# Mutations in a nanobody against the small subunit of molybdopterin converting factor

The starting design was a 118-residue nanobody that could not be placed reliably on its target, the small subunit of molybdopterin converting factor from Actinomycetes. All structures and outcomes below are computed predictions, unverified by experiment.

Target sequence: MSSPTTVTVRYWAAAKEAAGLAEEQVEAGTLADALAEARSRHGDRPRFEQVLGLCSVLIDGDPVGGRDPATVRLAEGARIELLPPFAGG

Starting design: QVQLVESGGGMVQPGGSLRLSCAASGFTISSVLMSWVRRAPGKGPEWVSTIEPDSGSTNYADSVKGRFTISRDNAKNTLYLQMNSLKPEDTALYYCAAHPGKGFLNHWGQGTQVTVSS

The two are predicted to dock like this:
Amino acid sequence: MSSPTTVTVRYWAAAKEAAGLAEEQVEAGTLADALAEARSRHGDRPRFEQVLGLCSVLIDGDPVGGRDPATVRLAEGARIELLPPFAGG
Amino acid sequence: QVQLVESGGGMVQPGGSLRLSCAASGFTISSVLMSWVRRAPGKGPEWVSTIEPDSGSTNYADSVKGRFTISRDNAKNTLYLQMNSLKPEDTALYYCAAHPGKGFLNHWGQGTQVTVSS
């Protein structure tokens, strides 16, 4: 039995503008689940999918790089940071 | 295999200059959006500068505008960051990043340390 893991998603720069907030908590056991929840919450906002697709992803300061998000498990209280390659509002 | 290797960091006095390099292999740097990102001790990641594919249009964070210049040498497949008038707040680990725009397969180098102190 596993309980949902609560993690923080932090949006930087243009990702913050696209999401409409700086950070939020999500229940997710993997990075893929966390990103899917972000898309569910914000995916109908202008540019959100486009900006998210360009973001670098860091977990607790460590770049995820090319790892498959479905294989990246999240610890309770992990901080996911989304940083696009350009300035935001 | 995509690989990005940053170099050129070091310790420098305030007002000094450094030129960072990022040697890319496994892809053509002019075909993707390339950027520099930095992370200072105890702070979140900060976007520094971007050079767009093809056109080579450049953009800078306000904190470095006028002091830093991003450029690339397509023949050497190498990205550069010229950093002038360095300040202590520029102290950070500097990463080169490639953003191919297809999913979350962004690539980062391992970073090069820049320390600005007297």

Numbering is sequential along each chain and follows no antibody scheme. All mutations were in the binder.

## Trial 1: L to I at position 33, G to E at position 103

With these CDR1 and CDR3 mutations, predicted binding was about unchanged. Neither design had a dependable pose, and the starting design remained the current lead.

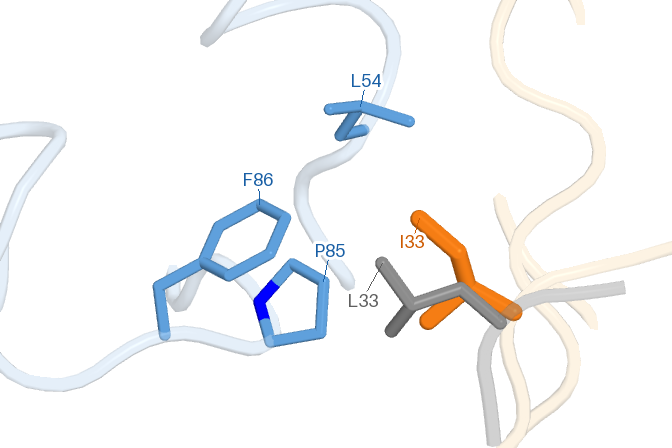
L to I at position 33 with target L54, P85 and F86, showing the old side chain in gray, the new in orange and target residues in blue. Each close-up shows one of several predicted models, with close polar atoms joined by dashes; some don't hold up in repeat predictions, and the text doesn't count them.

## Trial 2: L to A at position 33, K to E at 102, F to L at 104, L to G at 105

This variant's engagement with the target likely weakened. It shrank three hydrophobic side chains and reversed a charge, but no reliable contacts were available to explain the decline.

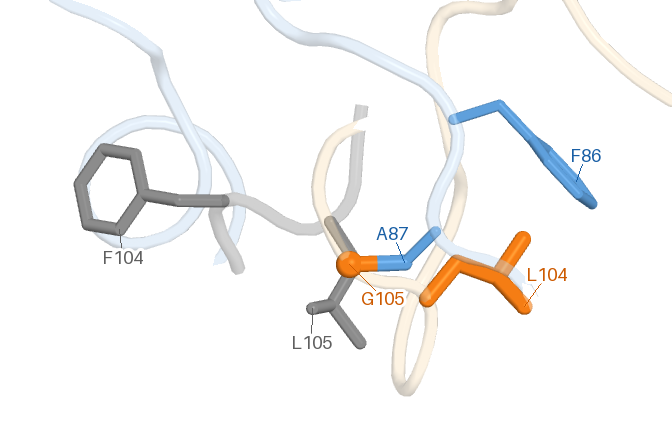
F to L at position 104 and L to G at 105 with target F86 and A87, the old binder overlaid on the new pose.

## Trial 3: L to H at position 105, N to S at position 106

Against the current lead, these CDR3 mutations raised predicted affinity and were carried forward. A defined pose emerged, with H105 hydrogen-bonded to the backbone of target loop residue G66. Binder S106 packed against and hydrogen-bonded to target strand residue S56, and formed a backbone-to-backbone bond with G66. The pair appeared to suit this polar patch, although their contributions were not separated.

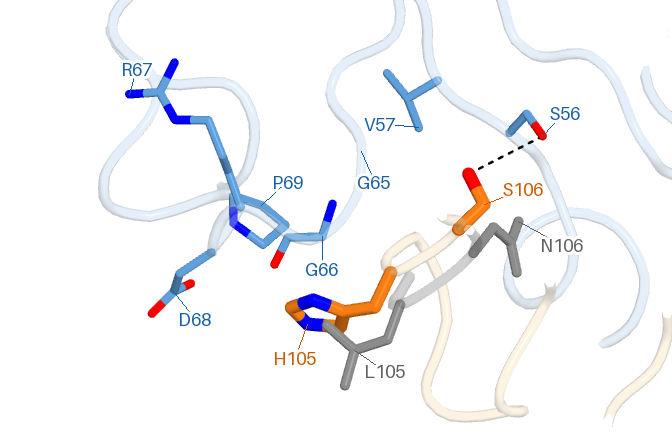
L to H at position 105 and N to S at 106 with target S56, G65 and G66.

## Trial 4: L to A at position 33, H to L at position 105

Relative to the current lead, this variant was predicted to bind far worse. Binder L33 had rested against target P85, and H105 had bonded to target G66. Alanine has less reach and leucine's side chain cannot hydrogen-bond, either of which might explain why the pose became uncertain.

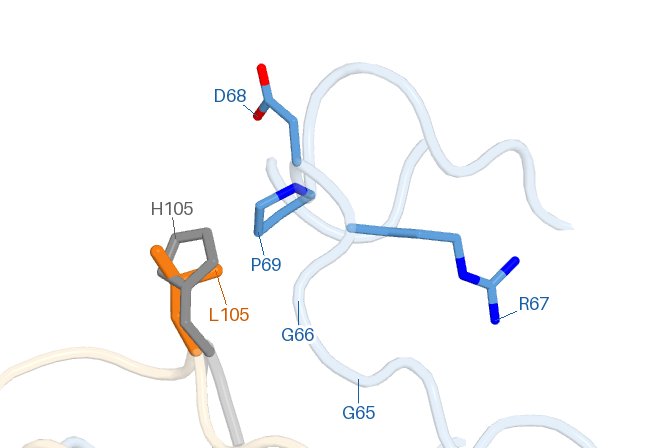
H to L at position 105 with target G65, G66 and R67.

## Trial 5: S to W at position 35, T to V at position 50

So mutated, the binder was expected to bind less strongly. Its CDR1 residue S35 had grazed target P85, while T50 in CDR2 had packed against that proline and bonded to its backbone. No clear pose remained. Tryptophan may have crowded the site, and valine lacked threonine's hydroxyl.

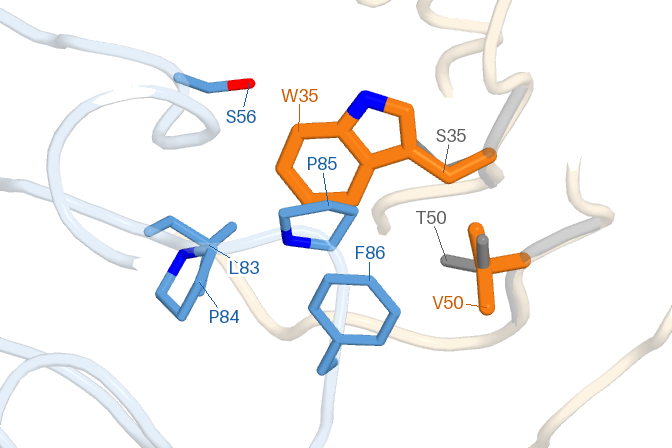
S to W at position 35 and T to V at 50 with target P84, P85 and F86, the variant overlaid on the earlier pose.

## Trial 6: F to M at position 104, H to M at position 105

This variant's modelled binding was judged worse than the current lead's. Binder F104 had nestled against target helix residues L35, R39 and L52 and strand residue V57. Two flexible methionines gave no settled pose, perhaps because they reproduced neither that fit nor the hydrogen bond from H105.

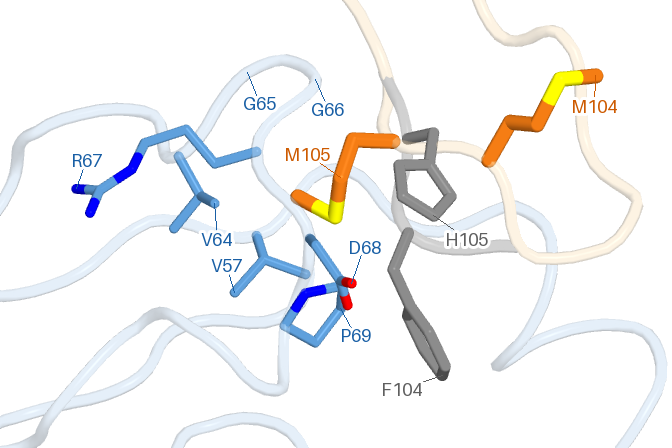
F to M at position 104 and H to M at 105 with target V57 and G66, the variant overlaid on the earlier pose.

## Trial 7: H to V at position 105, S to Q at position 106

With these mutations, the prediction was impaired binding. Both replaced residues had bonded to target G66, and S106 also to target S56. The variant could not be placed confidently. Valine offered no polar side chain, and glutamine may have been too long.

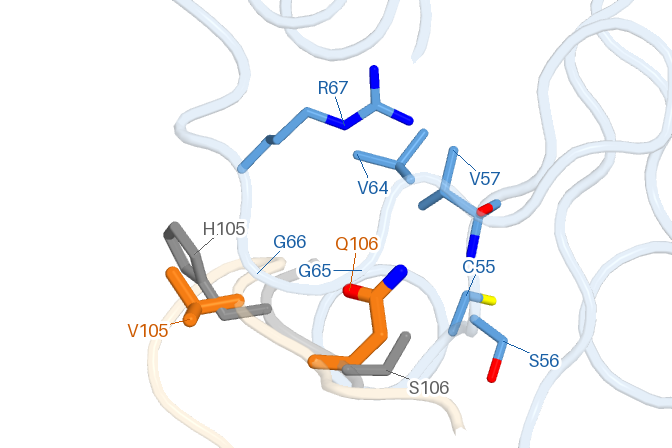
H to V at position 105 and S to Q at 106 with target S56 and G66.

## Trial 8: F to G at position 104, S to F at position 106

Predicted engagement with the target fell sharply. Glycine removed the packing side chain at binder position 104, while phenylalanine put a bulky ring where serine had bonded to target S56. Either could account for the unresolved pose.

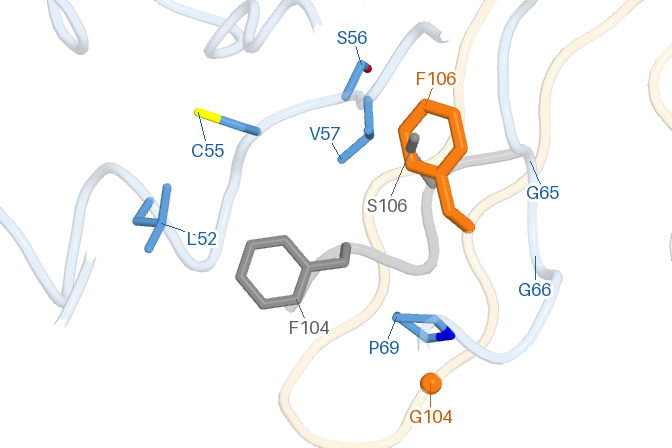
F to G at position 104 and S to F at 106 with target L52, S56 and V57, the variant overlaid on the earlier pose.

## Trial 9: H to Y at position 99, G to Q at position 103

These CDR3 mutations raised predicted affinity, and the variant became the current lead. Binder H99 had bonded to the backbone of target L54; Y99 bonded to target S56 instead and still packed against P85. Where G103 had only brushed target G53, Q103 packed against it and hydrogen-bonded to target R39. The longer polar side chains may have outweighed the loss of packing between binder S106 and target S56.

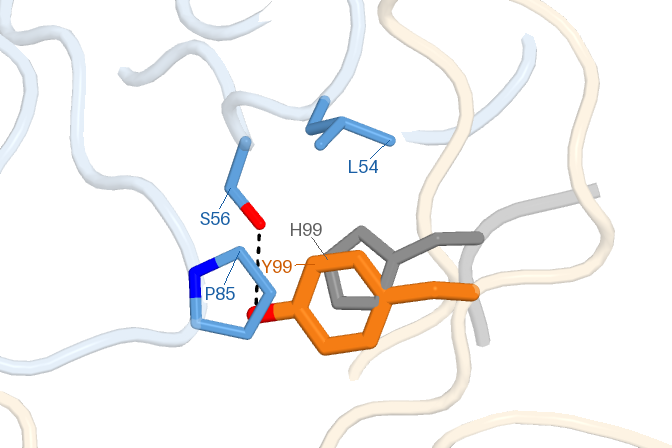
H to Y at position 99 with target L54, S56 and P85.

## Trial 10: Y to F at position 99, K to T at position 102

Relative to the current lead, this pair was predicted to bind far worse. Phenylalanine lacked the hydroxyl available for bonding to target S56, and the pose became unreliable. Binder K102 had made no consistent target contact, but replacing it could have altered the loop.

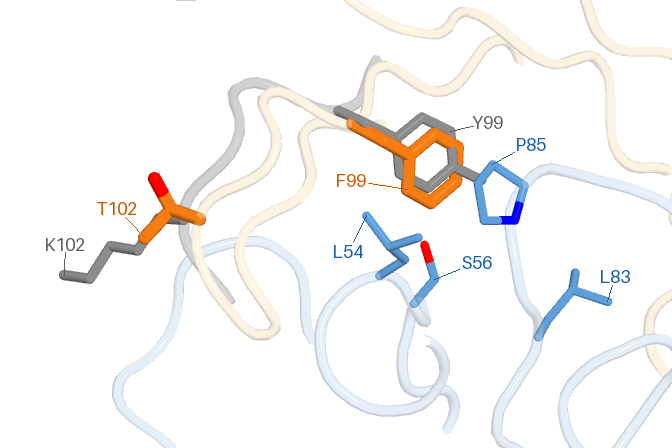
Y to F at position 99 and K to T at 102 with target S56 and P85.

## Trial 11: Q to G at position 103, F to L at 104, H to G at 105, S to N at 106

This binder was expected to bind much less strongly. The four replaced residues had together contacted the target's helices, S56, V57 and G66. No defined pose survived, plausibly because side-chain contacts were lost and two glycines loosened CDR3.

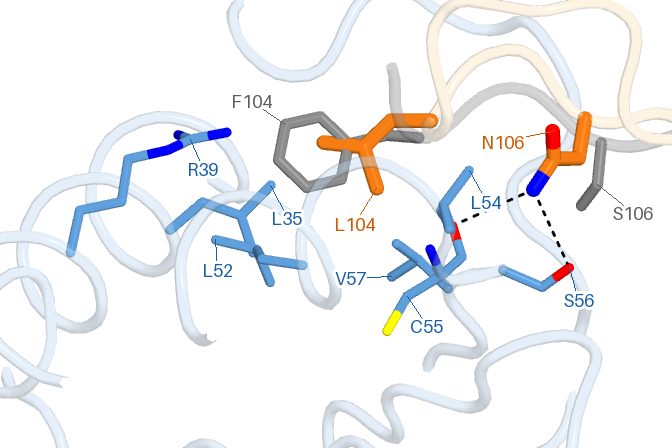
F to L at position 104 and S to N at 106 with target L35, R39, L52 and S56.

## Trial 12: T to Y at position 50, H to N at position 105

Modelled binding was judged worse than the current lead's. Binder Y50 packed against target F86 but gave up the backbone bond to P85, and N105 only skimmed target G66, where histidine had packed. Elsewhere, binder P45 lost its packing with target E81, and Y99 its bond to target S56. New packing between binder W108 and target L83 apparently did not compensate.

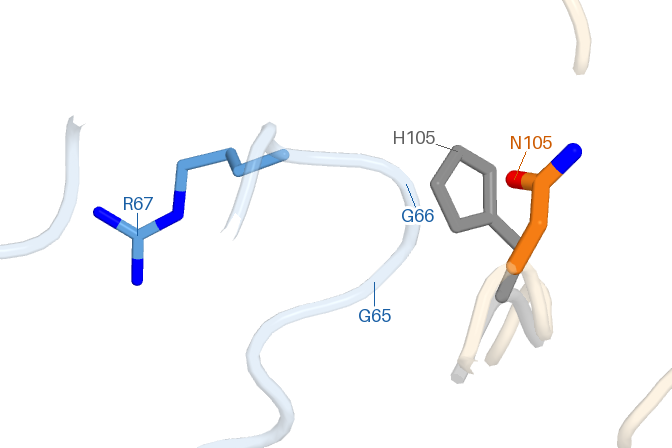
H to N at position 105 with target G65, G66 and R67.

## Trial 13: Y to H at position 99, Q to G at 103, F to L at 104, S to N at 106

These mutations brought a large predicted impairment. Binder Y99 and S106 had bonded to target S56, Q103 to target R39, and F104 had packed against the helices. The pose was no longer clear, and no single mutation could be blamed.

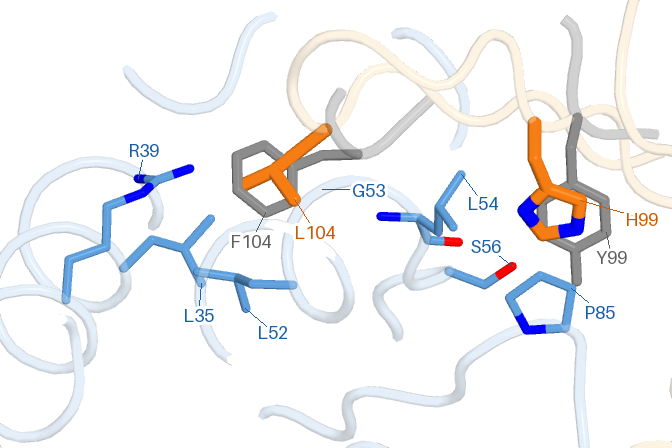
Y to H at position 99 and F to L at 104 with target L52, S56 and P85.

## Trial 14: L to M at position 33, Y to F at position 99

Predicted engagement weakened greatly. Both original residues had packed against target P85, Y99 had also bonded to target S56, and the variant lacked a dependable pose. Phenylalanine at 99 had now accompanied two large losses, although never as the sole mutation.

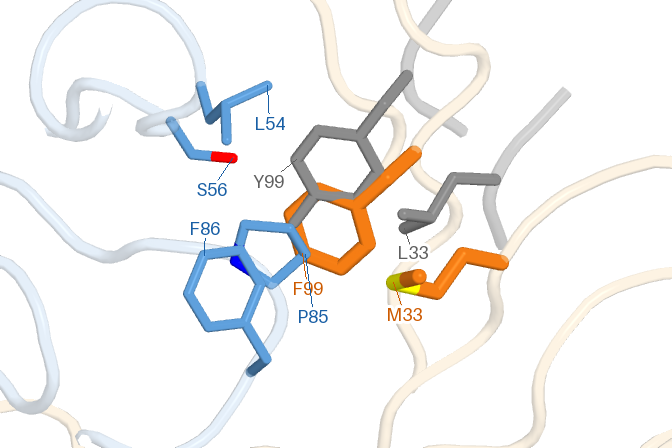
L to M at position 33 and Y to F at 99 with target S56, P85 and F86.

## Trial 15: Y to H at position 99, F to N at position 104

Against the current lead, this pair raised predicted affinity and was carried forward. Binder N104 traded phenylalanine's helix packing for hydrogen bonds to the backbones of target L52 and C55, keeping the V57 contact and the backbone bond with G53. Binder S106 gained a backbone bond with target G65.

Binder H99 still packed against target P85 without bonding to S56, so that bond appeared dispensable here. The gain plausibly came from asparagine's amide pairing with backbone groups, which leucine, methionine and glycine offered no side chain to match, but the mutation was not tested alone.

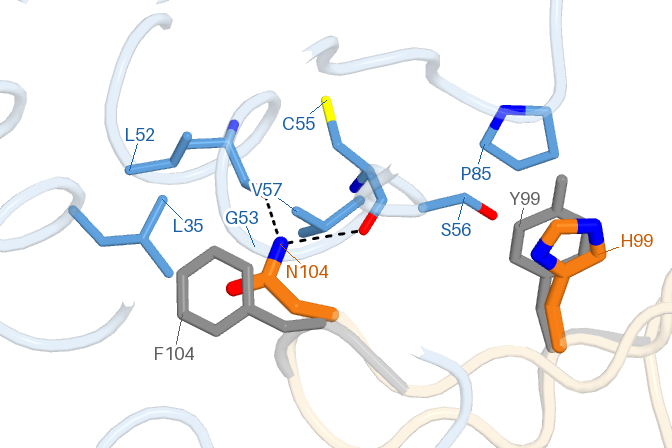
Y to H at position 99 and F to N at 104 with target L52, G53, C55 and P85.

## Trial 16: L to Y at position 33, S to I at position 106

Relative to the current lead, this variant was predicted to bind far worse. Isoleucine could not replace serine's side-chain bond to target S56, and tyrosine added bulk where L33 had met target P85. Either may have left the pose unsettled.

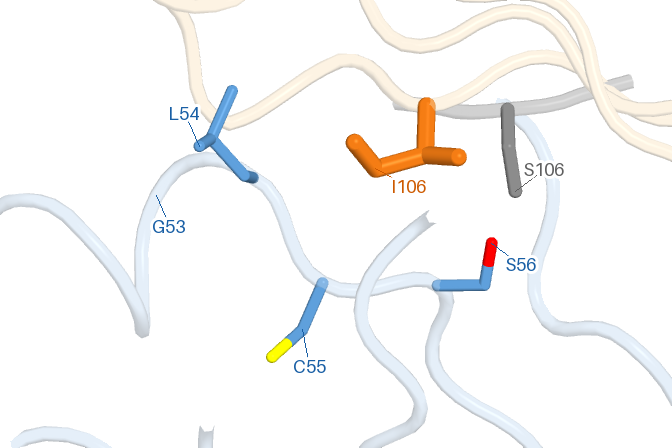
S to I at position 106 with target C55 and S56.

## Trial 17: I to V at position 29, L to V at 33, T to R at 50, H to Y at 99

So mutated, the binder was expected to bind more strongly, and it became the current lead. Binder R50 kept threonine's bond to the target P85 backbone and added packing against that proline, as did neither V29 nor V33: position 29 stayed out of steady contact, and 33 lost its P85 packing. Binder Y99 packed against P85 as histidine had. Arginine's long, hydrogen-donating side chain offered a possible explanation, but its effect was not isolated.

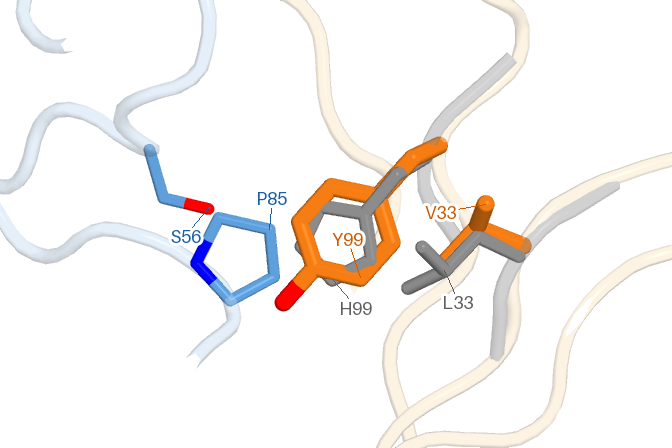
L to V at position 33 and H to Y at 99 with target S56 and P85.

## The final design and what the target favored

Trial 17 gave the best design, with far better predicted binding than the start and a moderately confident interface. It carried V29, V33, R50, Y99, Q103, N104, H105 and S106.

Final design: QVQLVESGGGMVQPGGSLRLSCAASGFTVSSVVMSWVRRAPGKGPEWVSRIEPDSGSTNYADSVKGRFTISRDNAKNTLYLQMNSLKPEDTALYYCAAYPGKQNHSHWGQGTQVTVSS

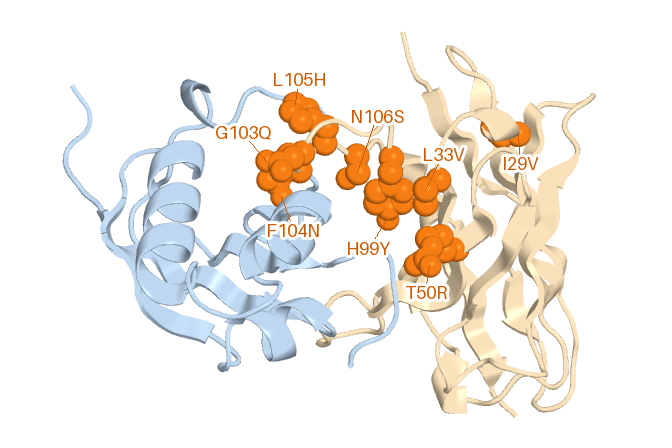
The final complex, with the target pale blue, the binder pale orange and side chains that differ from the start as orange spheres.

The predictions favored a polar CDR3 that engaged the target backbone: glutamine at 103 against target G53, asparagine at 104 bonding to L52, G53 and C55, histidine at 105 on G66, and a small serine at 106 bonding to S56. Around target P85, they favored tyrosine or histidine at binder position 99 and a hydrogen-bond donor, arginine or threonine, at 50.

Unmutated framework residues supplied the rest of the modelled interface, largely through hydrophobic packing. Binder V37 and P45 met target L83, with P45 also on W12. Binder W47 covered target P85 to A87, W108 lay against target S56, L58 and P63, and binder R39 formed a salt bridge with target E81.

The predictions disfavored replacing binder H105 or S106, phenylalanine at 99, and leucine, methionine or glycine at 104. Large aromatics at 33, 35 or 50 also accompanied losses. Because every trial combined mutations, these preferences remained inferences.